# Side-chain replacements in a minibinder against a Methylosinus DUF3617 domain-containing protein

Target, a DUF3617 domain-containing protein from Methylosinus, or possibly one domain of it: MKRMTFVTLALCAVVPAIAQERLEPGLWSVTPLLQGQPVGAATERCITAEEAKSANGDEKGIAAALSAENRKGKCTIKDLKLDGPRIRFSTVCQGMTMASDLTYAKTSYEGTMTMSGPGGDQQVIGTRGRRIGACP

Starting minibinder, 86 residues: SRRIRQLLYIILFQLFNGNGKEDSPLGKFKFPLKNEENKEAVKKAKKGEVLSYDEAFDVYEELEKYFKEHPEEGEKIYERLMREVQ

A model of the two together, with the target as the first chain:
Amino acid sequence: MKRMTFVTLALCAVVPAIAQERLEPGLWSVTPLLQGQPVGAATERCITAEEAKSANGDEKGIAAALSAENRKGKCTIKDLKLDGPRIRFSTVCQGMTMASDLTYAKTSYEGTMTMSGPGGDQQVIGTRGRRIGACP
Amino acid sequence: SRRIRQLLYIILFQLFNGNGKEDSPLGKFKFPLKNEENKEAVKKAKKGEVLSYDEAFDVYEELEKYFKEHPEEGEKIYERLMREVQ
């Protein structure tokens, strides 16, 4: 009598945690939007690798990069949340809150910044970016 | 007014994002600032530099005070910006 034993090879694959690169440094065309419509012409901005740290890498690195923009302590970064290509956080400056919600695709991004004052007024400003080349 | 507040938020957003370069619609706007540090910050923004949140907020505060005293000027600038919407 032969006993057939099926040995299932369970591959315990350790999926490496890959830091997500959301924003490619370079020359970007940036367009602010009000109610879905451009407010003025797009403008060009050179985004350096240092500046891109606020969007690239893990949560700890992004939190540090965002906090470095508040050297005098007038503003505070709160509620940083990463969801793959999507980054959300709030900047609080003396009763004003600017809630950012941005989704990145390496050479483009889009999202909103919702600004609210102490009286409960809100203004949503959309933003759209597209990489157009290398920095000059 | 609500339009002046929207204008101030758009200015603040553009200062954070380096959209204040001199050849842009916002960069052509002459900022009615008296504070010398705020004048310097705007000069940096018009050269294409991104302001820190603290710098941009200080400019916003001075402009808010000015437009409370001169709301008609704020309305004119708001209308100009809105005419450039595509």
């Amino acid at each position: 009598m032969k006993r057939m034993t099926f040995v299932t090879l369970a591959l315990c694959a350790v999926v490496p945690a890959i830091a997500q690169e959301r924003l490619e440094p370079g020359l970007w065309s940036v367009t602010p939007l009000l109610q879905g419509q451009p407010v003025g012409a797009a403008t060009e901005r050179c985004i350096t690798a240092e500046e891109a740290k606020s969007a690239n890498g893990d949560e700890k690195g992004i939190a540090a990069a965002l906090s470095a923009e508040n050297r005098k302590g007038k503003c505070t970064i709160k509620d940083l949340k990463l969801d793959g290509p999507r980054i959300r956080f709030s900047t609080v400056c003396q009763g004003m809150t600017m809630a950012s919600d941005l989704t990145y695709a390496k050479t483009s991004y889009e999202g909103t910044m919702t600004m609210s004052g102490p009286g409960g007024d809100q203004q949503v400003i959309g933003t759209r970016g597209r990489r157009i080349g290398a920095c000059p | 007014s609500r339009r002046i507040r929207q204008l101030l938020y758009i200015i603040l957003f553009q200062l954070f994002n380096g959209n204040g370069k001199e050849d842009s619609p916002l960069g052509k706007f002459k900022f009615p600032l008296k504070n010398e540090e705020n004048k310097e910050a705007v000069k940096k923004a018009k050269k294409g530099e991104v302001l820190s949140y603290d710098e941009a907020f200080d400019v916003y505060e001075e402009l808010e005070k000015y437009f409370k005293e001169h709301p008609e000027e704020g309305e004119k600038i708001y209308e100009r910006l809105m005419r450039e919407v595509q």

All structures and outcomes described here were computed, and none was measured.

The site combined a largely hydrophobic strand surface with neighbouring loops. Binder helix 1 laid Tyr9, Leu12, Phe13 and Phe16 across a patch containing target Met96, Met98, Met113 and Met115. Binder helix 3 met the target from Glu69 to Ile77, including a lysine-bearing loop, and extended to target Met96. The binder's C-terminal end lay against the target loop containing Leu34, Pro38 and Val39.

Each variant carried one replacement and was compared with the incumbent, the best design up to that point. Replacements were carried forward only where stated.

## Helix 3 and the C-terminus

According to the model, p.Tyr53Ser likely had little effect on binding. In binder helix 3, Tyr53 had rested against target Glu69, Ile77 and Thr91 and shared a main-chain hydrogen bond with Glu69. Serine touched only target Cys75. The contacts did not explain why losing the ring cost so little.

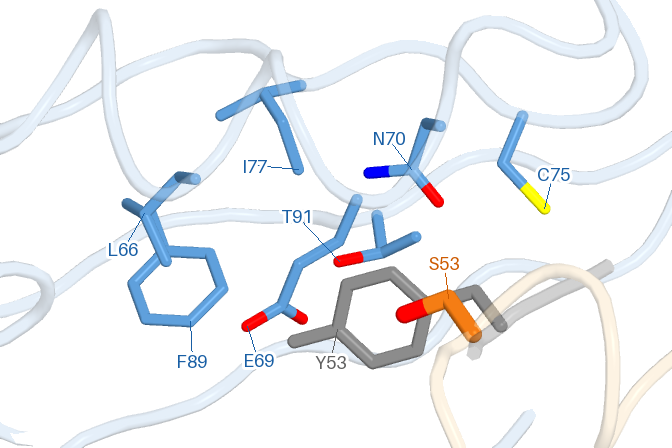
Binder p.Tyr53Ser, with the old side chain in gray, the new one in orange and target residues, including Glu69, Cys75, Ile77 and Thr91, in blue. Throughout, dashed lines are the polar contacts of just the one model drawn; the discussion ignores those that don't recur across predictions.

Next to the incumbent, the p.Asp54Leu variant was predicted to bind worse. Binder Asp54, also in helix 3, had fitted against target Asn70, Lys72 and Lys74 and hydrogen-bonded to the backbone of Lys72 and Gly73. Leucine only grazed target Gly73, and some packing elsewhere shifted. A carboxylate can accept hydrogen bonds from a loop's backbone amides, which a hydrocarbon cannot, and this probably accounted for the loss.

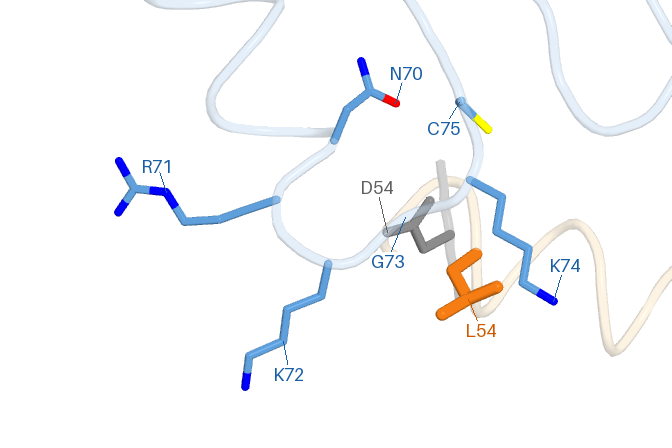
Binder p.Asp54Leu beside the target loop from Asn70 to Cys75.

With p.Gln86Arg, the binder was expected to grip the target about as tightly as the incumbent did. Its terminal glutamine had only brushed target Gln37, and arginine found no lasting partner, so there was apparently little to lose or gain.

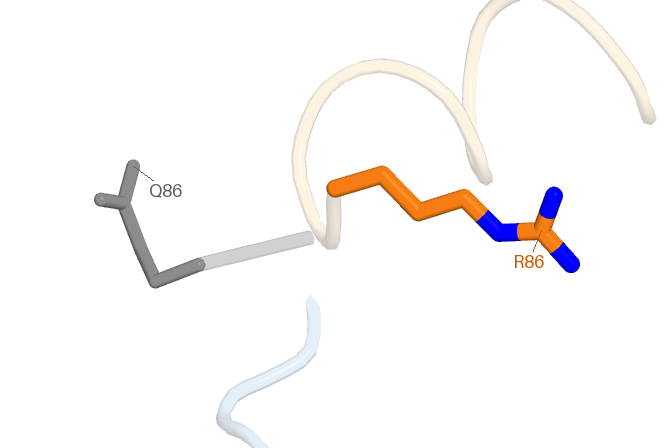
Binder p.Gln86Arg, with the old binder laid onto the new pose and no target residue near enough to be drawn.

## Helices 2 and 3 and their connecting loop

Introducing p.Val50Lys raised the predicted affinity, and this variant became the incumbent. In the binder loop before helix 3, Val50 had leaned on target Arg45. Lysine kept that contact and added a salt bridge to target Glu69, while binder Ser52 and the backbone of binder Asp54 also engaged that glutamate. A long side chain offering both packing and a complementary charge plausibly suited this spot.

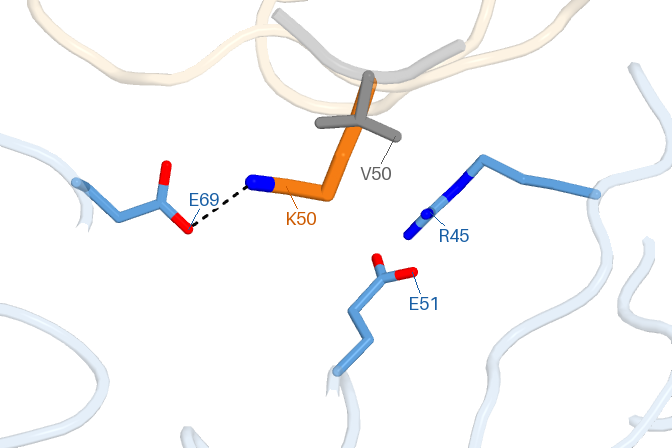
Binder p.Val50Lys with target Arg45, Glu51 and Glu69.

In the p.Ser52Thr variant, the modelled interaction was preserved. Both residues lay against target Glu69 from the same binder loop, and threonine's extra methyl group brought no new partner.

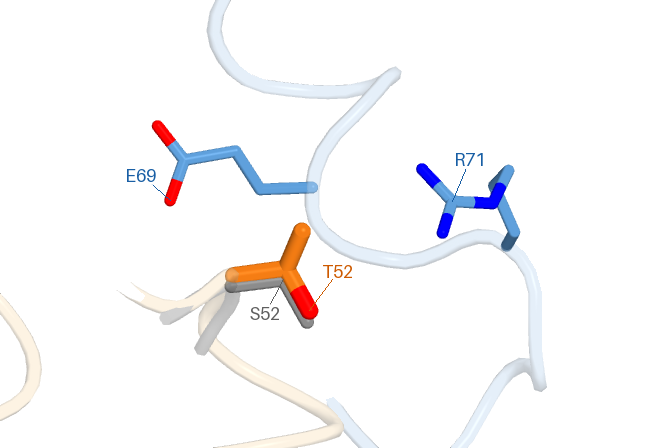
Binder p.Ser52Thr near target Glu69 and Arg71.

Computed binding after p.Lys50Arg remained comparable. Arginine reproduced lysine's packing against target Arg45 and its salt bridge to target Glu69, although it placed like charge close to Arg45. Either long, basic side chain appeared to serve.

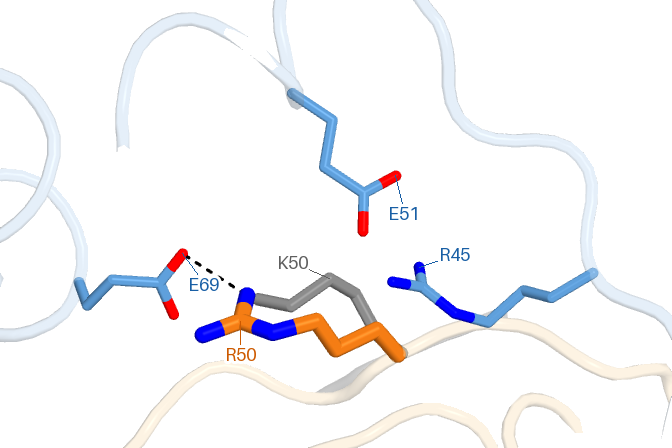
Binder p.Lys50Arg with target Arg45, Glu51 and Glu69.

The model indicated that p.Tyr53Phe likely left binding unchanged. Phenylalanine stayed against target Glu69, Ile77, Phe89 and Thr91, but lacked tyrosine's contact with target Cys75 and its main-chain hydrogen bond to Glu69. The hydroxyl group seemed dispensable.

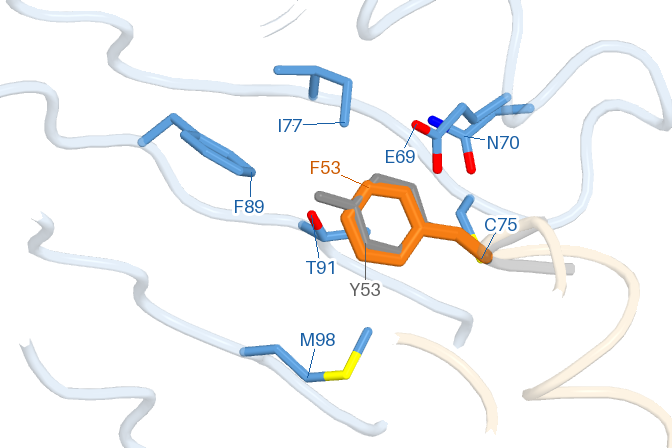
Binder p.Tyr53Phe among target Glu69, Cys75, Ile77, Phe89 and Thr91.

Compared with the incumbent, the p.Lys44Ile variant was predicted to bind equally well. Neither side chain at this position in binder helix 2 made a persistent target contact, which probably explained why removing the charge mattered little.

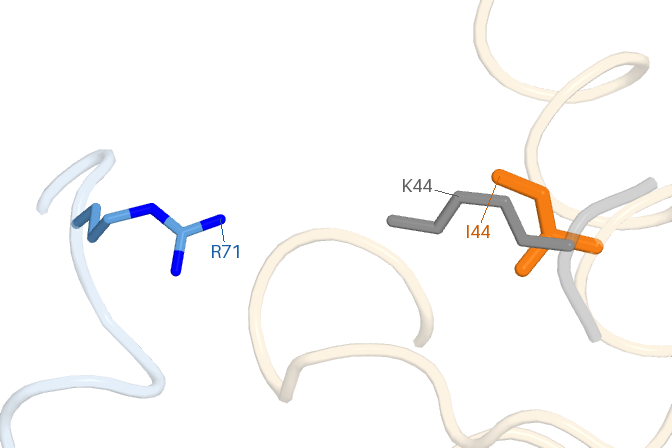
Binder p.Lys44Ile with target Arg71.

Once p.Glu61Leu was made, the binder was expected to hold the target about as firmly as before. Glu61, in binder helix 3, had formed a salt bridge with target Lys74, whereas leucine merely skimmed target Gln94. Salt bridges open to water often contribute little net energy, as may have been the case here.

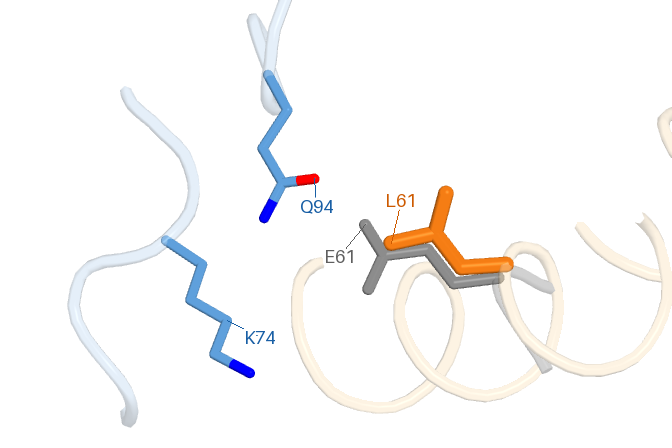
Binder p.Glu61Leu near target Lys74 and Gln94.

Introducing p.Ser52Asn maintained the predicted affinity. Asparagine sat against target Glu69 as serine had, suggesting that this loop position accepted various small polar residues. The main-chain hydrogen bond between binder Asp54 and target Glu69 disappeared without evident cost.

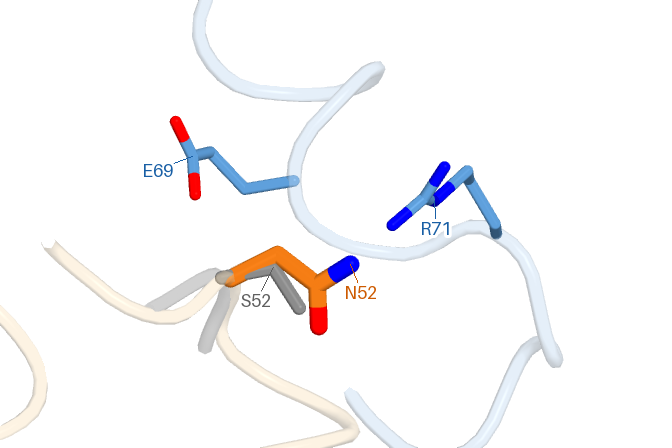
Binder p.Ser52Asn near target Glu69 and Arg71.

## Helices 1 and 3 against the target strands

In the p.Phe16Ile variant, the modelled interaction was strengthened, and Ile16 joined Lys50 in the incumbent. In the preceding incumbent, Phe16 of binder helix 1 had contacted target Met113; isoleucine contacted target Met98 instead. The smaller, branched side chain may have fitted the methionine patch more comfortably, although the exchange of partners alone did not explain the gain.

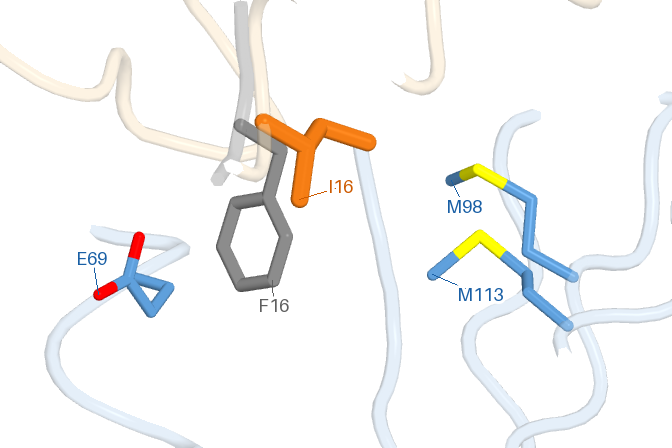
Binder p.Phe16Ile with target Glu69, Met98 and Met113.

Predicted binding after p.Tyr53Asp stayed comparable. Aspartate retained tyrosine's contacts with target Cys75 and Thr91 but gave up Glu69 and Ile77, while binder Ile16 reached target Met113. As with serine, a short polar residue appeared able to stand in for the ring.

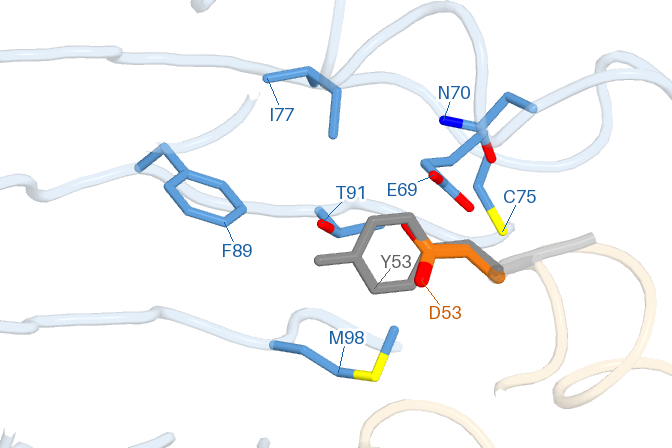
Binder p.Tyr53Asp among target Glu69, Cys75, Ile77 and Thr91.

By the model's account, p.Tyr53Met likely diminished binding. Methionine also kept target Cys75 and Thr91 and left Glu69 and Ile77, but it extended to target Cys93 and Met98, and binder Lys50 lost its packing against target Glu51. Since serine and aspartate had been tolerated, loss of the ring was an unlikely cause. Methionine's different placement may have disturbed the surrounding fit.

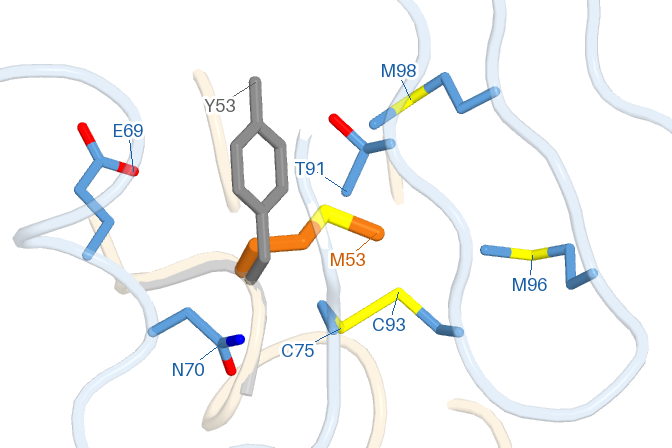
Binder p.Tyr53Met among target Cys75, Thr91, Cys93 and Met98.

## The C-terminal tail and the face of helix 3

Set against the incumbent, the p.Val85Tyr variant was computed to bind equally well. In the binder's tail, tyrosine kept valine's contact with target Val39 and added packing and a main-chain hydrogen bond with target Gly40. These gains may have been offset elsewhere, since binder Met82 left target Leu34 and binder Asn19 lost its hydrogen bond to target Thr43.

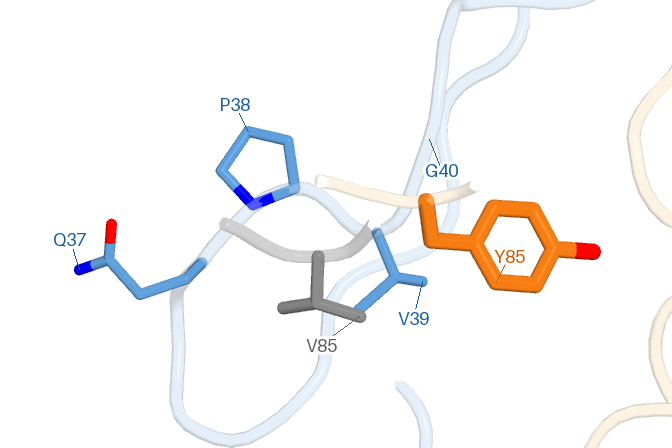
Binder p.Val85Tyr beside the target loop from Gln37 to Gly40.

With p.Tyr60Asn, the binder was expected to grip the target more loosely than the incumbent did. Tyr60, in binder helix 3, had lain against target Met96, whereas asparagine made no stable contact. Binder Leu12 also parted from target Met115. Aromatic rings pair well with methionine, and the short amide probably lacked the reach and nonpolar surface to do the same.

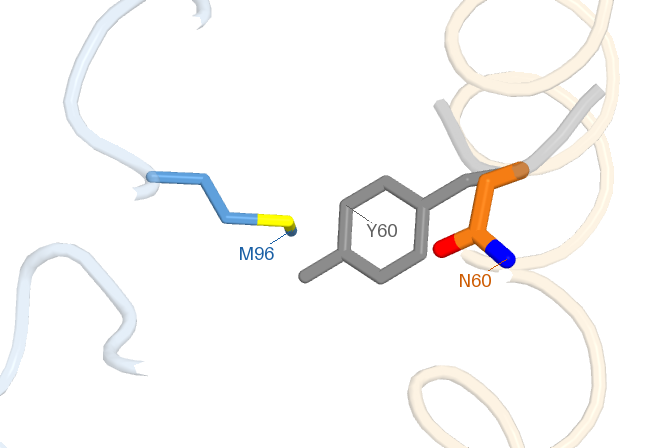
Binder p.Tyr60Asn with target Met96.

Introducing p.Asp54Met sharply lowered the predicted affinity. In this incumbent, binder Asp54 had nestled against target Asn70 and Lys72 and hydrogen-bonded to the backbone of Arg71, Lys72 and Cys75. Methionine offered only packing against target Lys74, and the salt bridge between binder Glu37 and target Lys72 was also lost. As with leucine, a nonpolar chain seemed unable to secure the loop, and new packing elsewhere did not compensate.

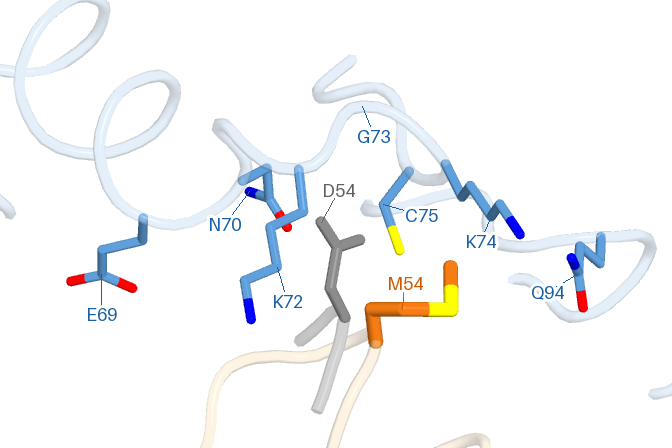
Binder p.Asp54Met beside target Asn70, Lys72, Gly73, Lys74 and Cys75.

In the p.Asp54Gly variant, the modelled interaction was weakened. Glycine made only glancing contact with target Asn70, Lys74 and Cys75, and aspartate's hydrogen bonds to the loop were gone. Glycine can also destabilise a helix, but it adds no bulk, so the missing carboxylate was the simplest explanation common to all three replacements.

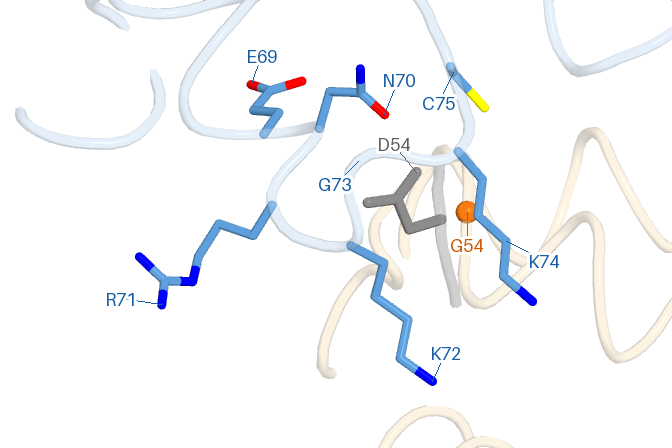
Binder p.Asp54Gly beside target residues Glu69 to Cys75.

Computed binding after p.Tyr53Phe, now made alongside binder Ile16, again remained comparable. Phenylalanine kept tyrosine's contacts with target Glu69, Cys75, Ile77 and Thr91, adding target Phe89 and a main-chain hydrogen bond to Glu69. Extra contacts at this position evidently did not ensure a better prediction.

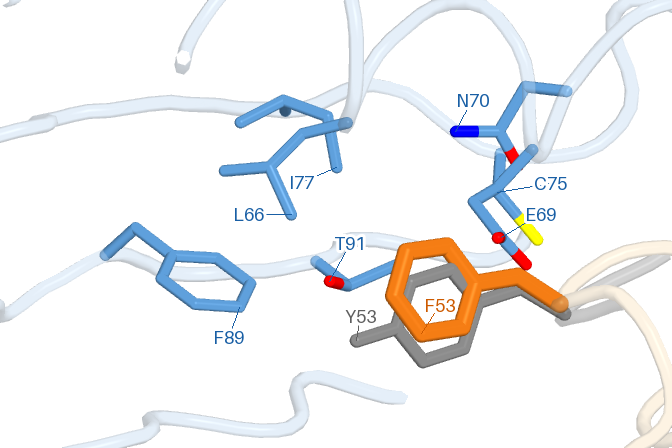
Binder p.Tyr53Phe with target Glu69, Cys75, Ile77, Phe89 and Thr91.

## The flank of helix 1

From what the model showed, p.Gln14Phe likely enhanced binding, and the variant became the incumbent. Gln14, in binder helix 1, had scarcely reached target Pro32 and Val39, whereas phenylalanine settled against both. Covering these nonpolar residues with a ring probably favored association. Elsewhere, binder Ile10 gained contact with target Ile125 and binder Lys50 formed a salt bridge to target Glu51, although hydrogen bonds to target Thr43 and Arg45 were lost.

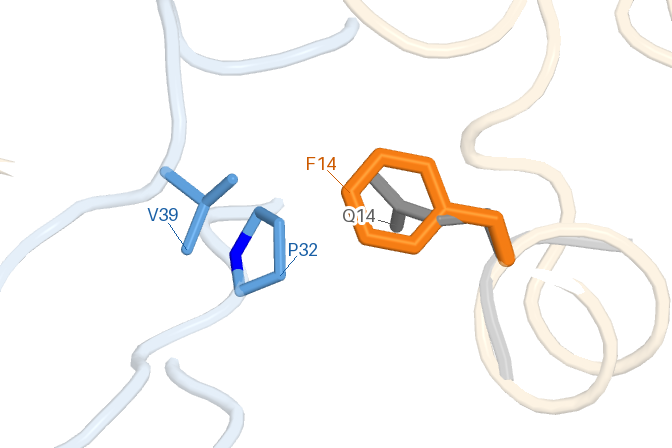
Binder p.Gln14Phe with target Pro32 and Val39.

## The interface as a whole

The best design overall combined p.Gln14Phe, p.Phe16Ile and p.Val50Lys. It was predicted to bind far better than the starting design, and its interface was modelled with confidence.

Its sequence was: SRRIRQLLYIILFFLINGNGKEDSPLGKFKFPLKNEENKEAVKKAKKGEKLSYDEAFDVYEELEKYFKEHPEEGEKIYERLMREVQ

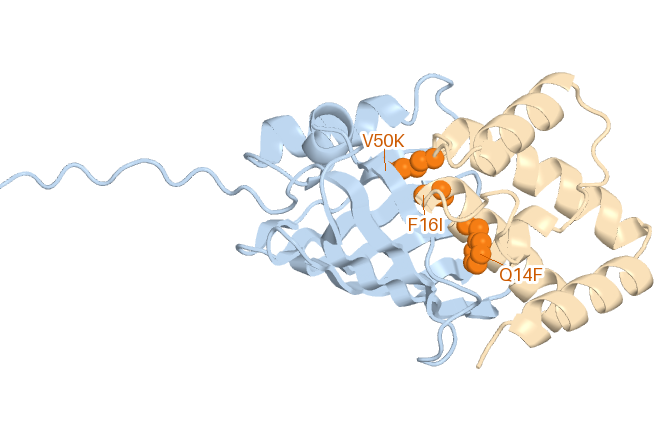
The whole final complex, with the target in pale blue, the binder in pale orange and side chains that differ from the start as orange spheres.

The predictions favored a binder that covered the target's nonpolar surface while holding its Asn70 to Cys75 loop through backbone hydrogen bonds. On the binder, this meant phenylalanine at position 14 against target Pro32 and Val39, isoleucine at 16 against target Met98, and tyrosine at 60 against target Met96. The polar part called for aspartate at binder position 54 and lysine or arginine at 50, within reach of target Glu69. Binder Tyr9, Leu12, Phe13 and Phe57 also covered the target's methionines, but were never varied.

The predictions disfavored nonpolar residues or glycine at binder position 54, a short amide at 60 and methionine at 53, although position 53 accepted serine, aspartate and phenylalanine. The replacements tried at binder positions 44, 52, 61, 85 and 86 left predicted binding about the same.